How does a small protein hold on to a surface that is part grease and part charge? Our target, a DUF4180 domain-containing protein from Reinekea, presents a largely helical site with nonpolar side chains flanked by acids and bases. A binder has to cover the former without stranding the latter.

The target's sequence is: MRLSFNAQTSPPSAELLDDTAVVFSLNDGLDLIANADYLGARRVVASQLHFSADFFDLKTGLAGEILQKFVNYRMQLTVIGDWRQIRSNALRDFIRECNRGTAIEFRQA

The starting minibinder, 83 residues long, is: SSDDDVEDAIELINANNFRFGRNEAAAYVNFVVRQVAKAGPTPEQLAEIEEAVRKAVENKGLEGVDVEELAERLREVVREARR

Predicted starting complex, target first:
Amino acid sequence: MRLSFNAQTSPPSAELLDDTAVVFSLNDGLDLIANADYLGARRVVASQLHFSADFFDLKTGLAGEILQKFVNYRMQLTVIGDWRQIRSNALRDFIRECNRGTAIEFRQA
Amino acid sequence: SSDDDVEDAIELINANNFRFGRNEAAAYVNFVVRQVAKAGPTPEQLAEIEEAVRKAVENKGLEGVDVEELAERLREVVREARR
């Protein structure tokens, strides 16, 4: 995982720079939170490409598990991607529900 | 309601459990009521949603949620959808 820290954002953020998926498991999610926390970030900025397909398949439970850890450790998350092309009704609604709050944001690229 | 609508509601309920802390029972109830209203289940289909909700309440230890009272409220939502 490669992170770029930005102290000028509010809160301070860490951006994932990898050009491939780096979050495949709950442990990868915990490593991401720990690495961002070490840098002094309170928000991770990632891309849709940084997460495995299993994260976006709600039946796997992976999204729920990882996002629960973000909430528990008070680490915010922004995922930049093309959310207009989502065909799954459940995933589209999940994204909408997350975006009602401020901790977990799915931002259109 | 189609089986796909009910399945989507159950997936959505399960996926969003992380958003509700133990002291956020009112927000959880409102979220669940919205999902049931949107899905428009038959009484038979509602039983599947009720089971998913019961498991979530138990697993999270949501304070102040009376599972039987919530189940009756969901049944009322389904009955009122007929007008």

Every structure and every effect on binding here comes from computation, with nothing measured. The binder's first helix lies over target L58, L67, V71 and F94, while its second faces target D93 and E97. We compare each variant with the running best, which is initially this starting design.

## Variant 1: positions 12 and 18

We begin in the binder's first helix, with L to E at position 12 and F to W at position 18. L12 rests against target D93 and F94, while F18 nestles among target L67, Q68, V71, F94, C98 and I104. The variant is predicted to bind far worse, and its placement is uncertain. An acid beside D93 may be repelled, or tryptophan may overfill the pocket.

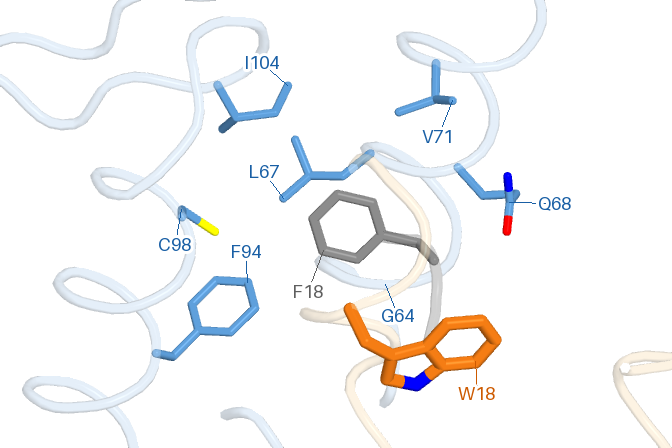
F to W at position 18, laid onto the earlier pose near target L67, V71 and F94, with the old side chain gray, the new one orange and target residues blue. The close-ups each come from a single predicted structure, whose polar contacts are dashed; the text follows the consensus of the predictions, so the two can differ.

## Variant 2: position 35

Next comes Q to R at position 35, in the second helix, where glutamine just grazes target E97. This is a poorer predicted binder, with no reliable pose. Arginine near an acid sounds attractive, but it may crowd the positive charges already there, binder R34 and K38.

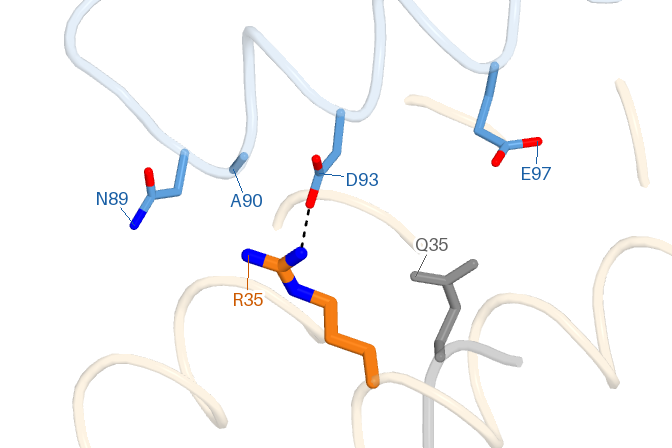
Q to R at position 35, with target D93 and E97.

## Variant 3: positions 17 and 40

Here we have N to A at position 17, in the first helix, and G to P at position 40, in a loop. Neither original residue consistently touches the target. The variant is predicted to bind far worse and has no settled position. Contacts don't explain this, though proline might strain a loop that needs glycine's flexibility.

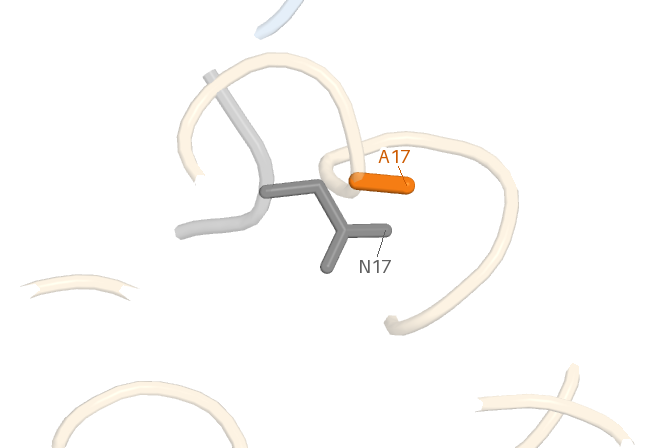
N to A at position 17, with no target residue close enough to draw.

## Variant 4: positions 19 and 60

Now take R to Q at position 19 with K to R at position 60. R19, in the first helix, forms a salt bridge with target E97 but also sits near the like charge of target R100. K60, in the third helix, brushes target Q68. The pair is predicted to bind worse, without a dependable pose. Losing the salt bridge is a plausible cause, though the substitutions aren't separated here.

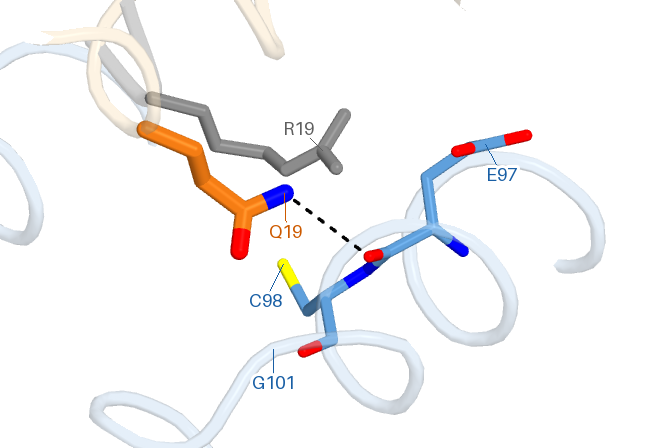
R to Q at position 19, with target E97, C98 and G101.

## Variant 5: position 8

D to A at position 8 removes a first-helix acid that lightly touches target N89 and A90. The result is a far poorer predicted binder that cannot be placed with confidence. Such faint contacts don't account for the loss.

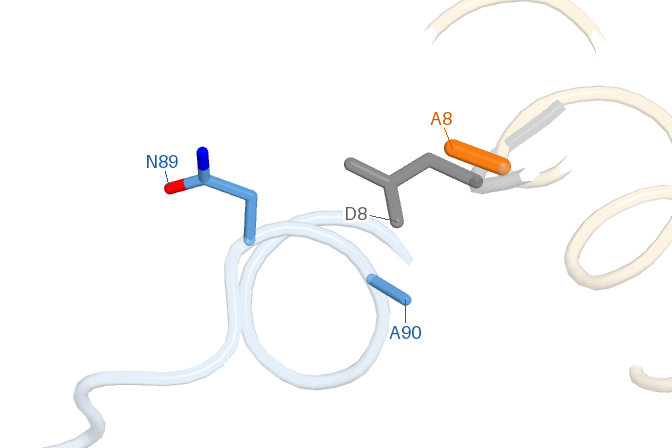
D to A at position 8, with target N89 and A90.

## Variant 6: positions 16 and 60

This variant combines N to A at position 16 with K to R at position 60. N16 lies against target F94, and K60 only skims target Q68. It is predicted to bind better, so both substitutions enter the running best. A16 keeps the F94 contact, and R60 makes a hydrogen bond to Q68. Alanine favors helices and spares the aromatic ring a polar neighbor, while arginine offers more hydrogen-bond donors than lysine. Either or both may be responsible.

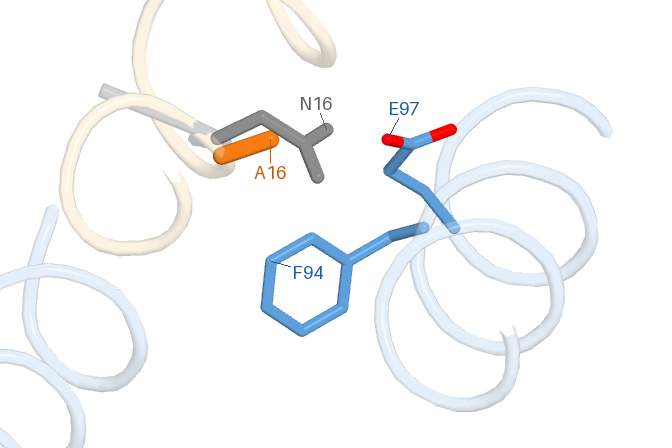
N to A at position 16, with target F94 and E97.

## Variant 7: positions 35 and 58

Q to R at position 35 returns, with E to R at position 58 in the binder's third helix. Neither old side chain has a lasting target contact in the running best. The variant is predicted to bind far worse, with its pose in doubt. Both substitutions make the binder more positive, but contacts offer no explanation.

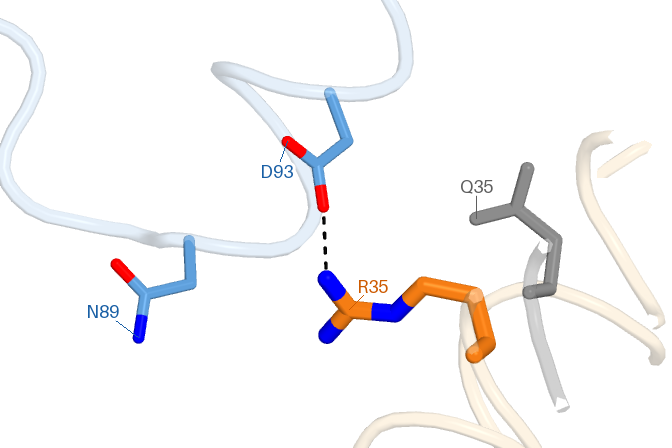
Q to R at position 35, with target N89 and D93.

## Variant 8: positions 19 and 82

Two arginines change: R to Q at position 19 and R to Q at position 82. R19 now hydrogen-bonds to the backbone of target E97 besides pairing with its charge, while R82, in the fourth helix, stays clear of the target. We get a far poorer predicted binder with no trustworthy placement. Suspicion falls on the lost salt bridge, although position 82 could contribute.

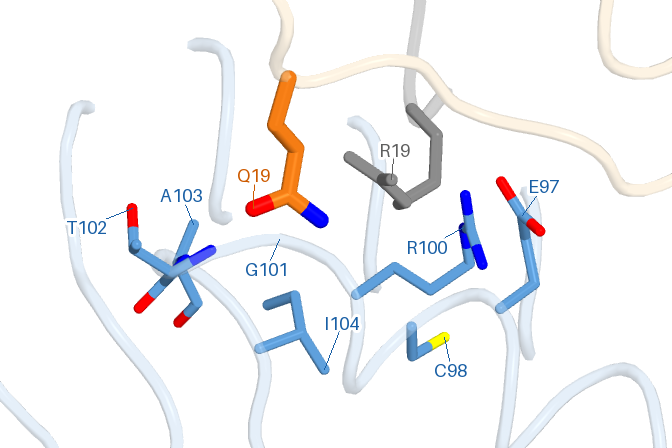
R to Q at position 19, laid onto the earlier pose beside target E97, C98 and R100.

## Variant 9: positions 15 and 34

Consider A to L at position 15 with R to Y at position 34. A15 tucks against target L58 and F94, and R34 forms a salt bridge with target E97, near target R100. This combination is predicted to bind far worse, and no clear pose emerges. Leucine may be too bulky where the helix approaches so closely, and tyrosine cannot replace the charge pairing.

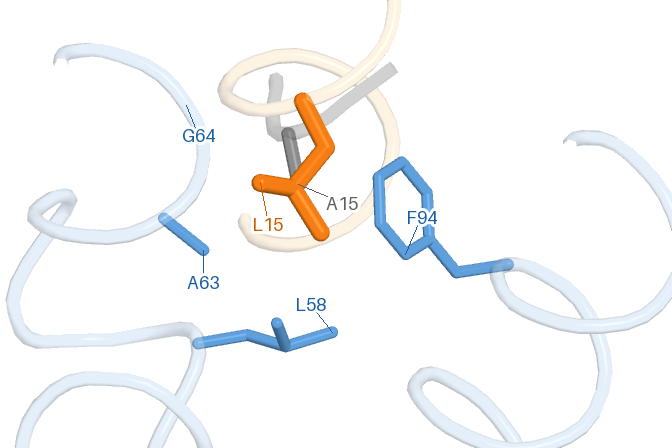
A to L at position 15, with target L58, G64 and F94.

## Variant 10: position 19

Now R to Q at position 19 comes alone, replacing the arginine that engages both the side chain and backbone of target E97. The variant is a far poorer predicted binder. Glutamine keeps the backbone hydrogen bond and removes the like charge near target R100, but the salt bridge is gone. That attraction apparently outweighs the nearby repulsion.

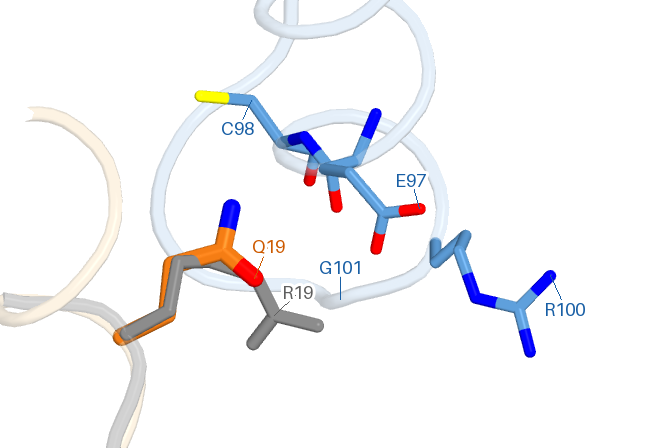
R to Q at position 19, with target E97, R100 and G101.

## Variant 11: position 35

Q to R at position 35 is also tried alone on this running best, where glutamine has no regular target partner. It is predicted to bind far worse, again without a secure pose. Crowding among the binder's positive charges would fit every variant with this arginine, but remains a guess.

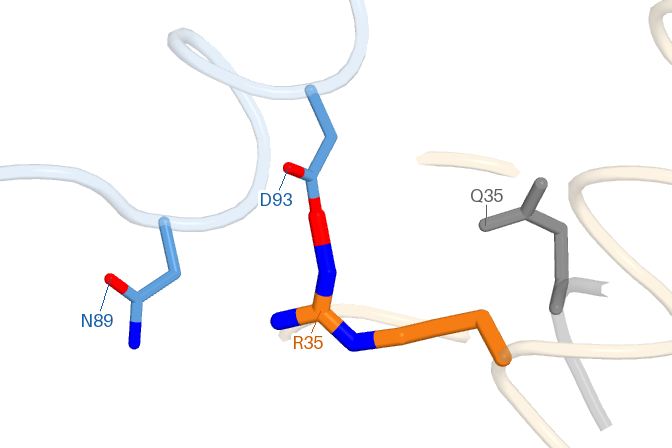
Q to R at position 35, beside target N89 and D93.

## Variant 12: position 28

Y to F at position 28 removes a hydroxyl from a second-helix residue that makes no sustained target contact. The variant is predicted to bind worse. Phenylalanine doesn't engage the target either, so the interface leaves this unexplained.

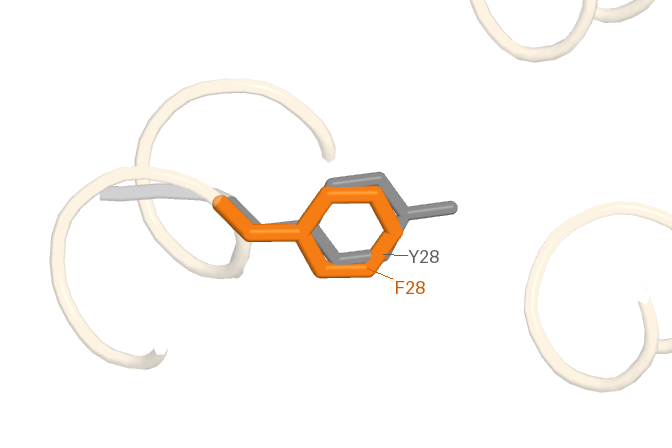
Y to F at position 28, with no target residue near enough to show.

## Variant 13: positions 15 and 38

Next we pair A to T at position 15 with K to R at position 38. A15 touches target L58 and F94, and K38 forms a salt bridge with target D93, near target R96. Together they give a far poorer predicted binder. R38 retains the bridge, but T15 keeps only F94. Binder E11 also loses target A90, and binder F18 loses target I104. Branched threonine may nudge the helix out of place, though we cannot clear the arginine.

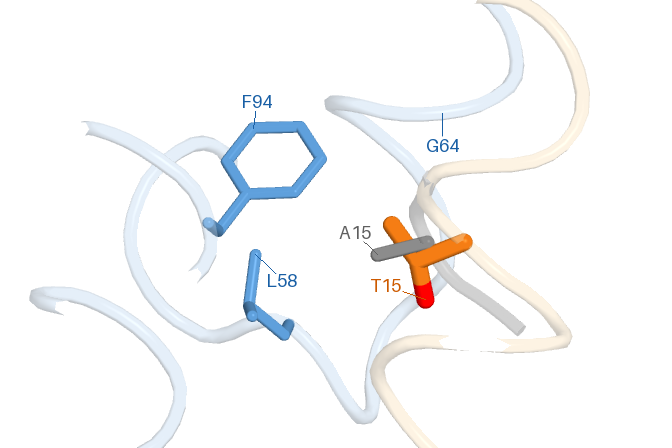
A to T at position 15, with target L58, G64 and F94.

## Variant 14: position 11

E to A at position 11 trims a first-helix glutamate that touches target K59 and A90 and forms a salt bridge with K59. This variant is predicted to bind better and becomes the running best. A11 now meets target L58 and K59. Elsewhere, binder E7 reaches target K59, binder L12 reaches target L58, and binder R19 reaches target G101. The smaller side chain probably lets the helix settle more snugly, repaying the lost salt bridge.

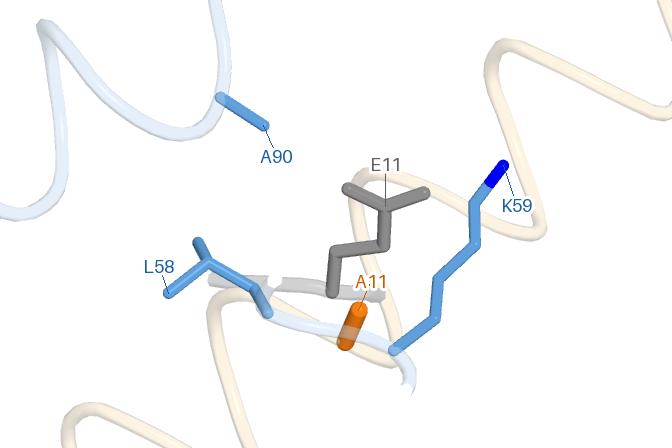
E to A at position 11, with target L58, K59 and A90.

## Variant 15: positions 31 and 69

We turn to F to M at position 31 and E to A at position 69. F31, in the second helix, leans on target E97, while E69, in the fourth, holds no target contact. The variant is predicted to bind far worse, and its position is unresolved. Flexible methionine may support E97 less well than a rigid ring, but position 69 could matter too.

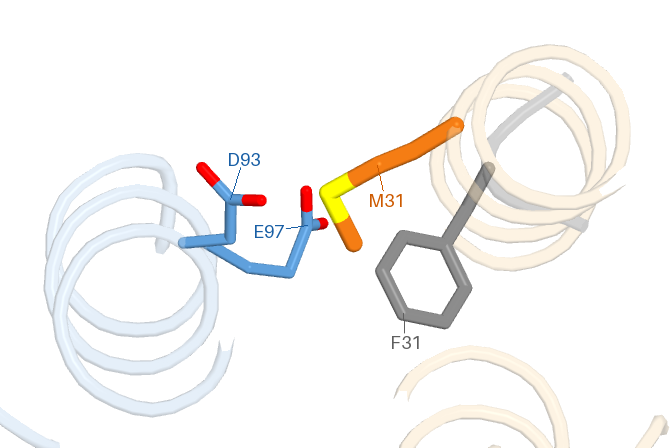
F to M at position 31, laid onto the earlier pose near target D93 and E97.

## Variant 16: positions 18 and 34

Here the substitutions are F to Q at position 18 and R to N at position 34. F18 fills the pocket around target L67, V71 and F94, and R34 pairs with target E97. The outcome is a far poorer predicted binder, lacking a credible pose. Putting an amide in a greasy pocket and removing a salt bridge could each be costly.

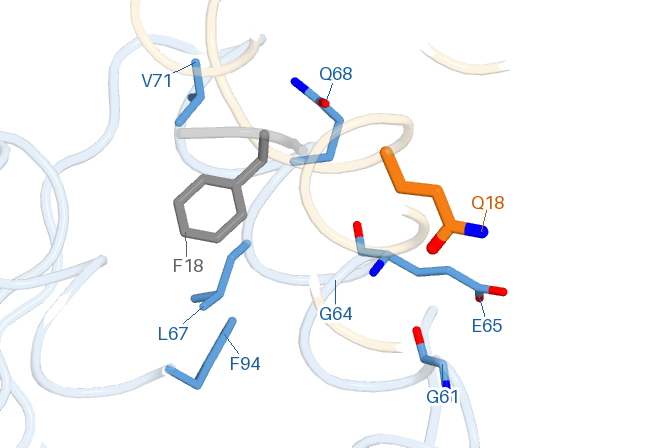
F to Q at position 18, laid onto the earlier pose among target L67, Q68, V71 and F94.

## Variant 17: positions 18 and 60

F to I at position 18 keeps the pocket residue nonpolar, while R to Y at position 60 replaces the arginine hydrogen-bonded to target Q68. The variant is predicted to bind far worse. I18 retains target L67, F94 and I104 but misses Q68, V71 and C98. Y60 touches Q68 without the hydrogen bond, and binder E7, D8 and L12 each lose contact with a target neighbor. An underfilled pocket, the missing bond or both may loosen the helix.

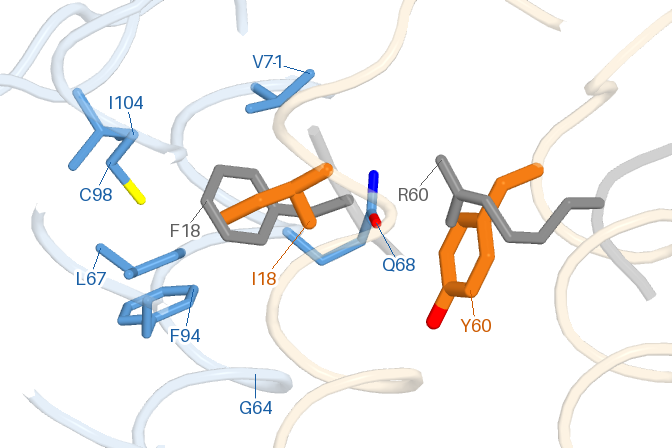
F to I at position 18 and R to Y at position 60, with target L67, Q68, V71 and F94.

## Variant 18: position 19

R to Q at position 19 now meets the running best with A11, where R19 keeps its salt bridge and backbone bond to target E97 and touches target R100 and G101. It is predicted to bind far worse. Q19 hydrogen-bonds to the backbones of target E97 and C98, but binder L12 loses target L58, and binder F20 loses E97. Again, hydrogen bonding seems unable to replace the charge.

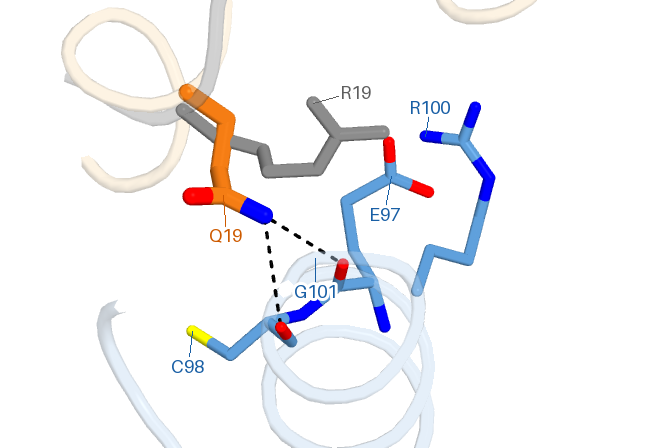
R to Q at position 19, with target E97, C98, R100 and G101.

## What this target asks for

The overall best is variant 14, which carries E to A at position 11, N to A at position 16 and K to R at position 60. It is predicted to bind far better than the start, with a confidently modelled interface.

Its sequence is: SSDDDVEDAIALINAANFRFGRNEAAAYVNFVVRQVAKAGPTPEQLAEIEEAVRKAVENRGLEGVDVEELAERLREVVREARR

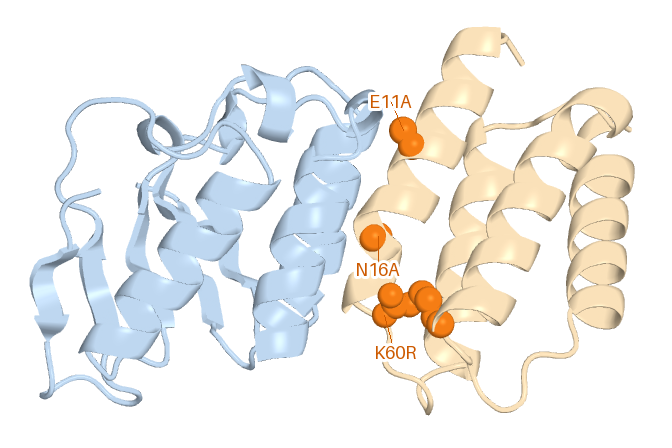
The final complex, with the target pale blue, the binder pale orange and side chains that differ from the start as orange spheres.

The predictions favor a close-fitting first helix, with alanines at binder positions 11, 15 and 16 and leucine at 12 covering target L58 and F94. Binder F18 fills the neighboring pocket, and variants with larger, smaller or polar replacements all fare poorly. Of these positions, only 11 is tested alone.

Around that core, the predictions favor complementary polar partners. The clearest is binder R19 against target E97, joined by binder R34 and F31. Binder K38 pairs with target D93, binder R60 with target Q68, and binder D8 with target K59.

They argue against neutralizing position 19, putting arginine at 35, or giving up D8 or Y28, and more tentatively against bulk at 15 or an acid at 12. Salt bridges need judging individually: the modelled interface improves when the one at position 11 gives way to a snug alanine, but suffers whenever the one at position 19 is removed.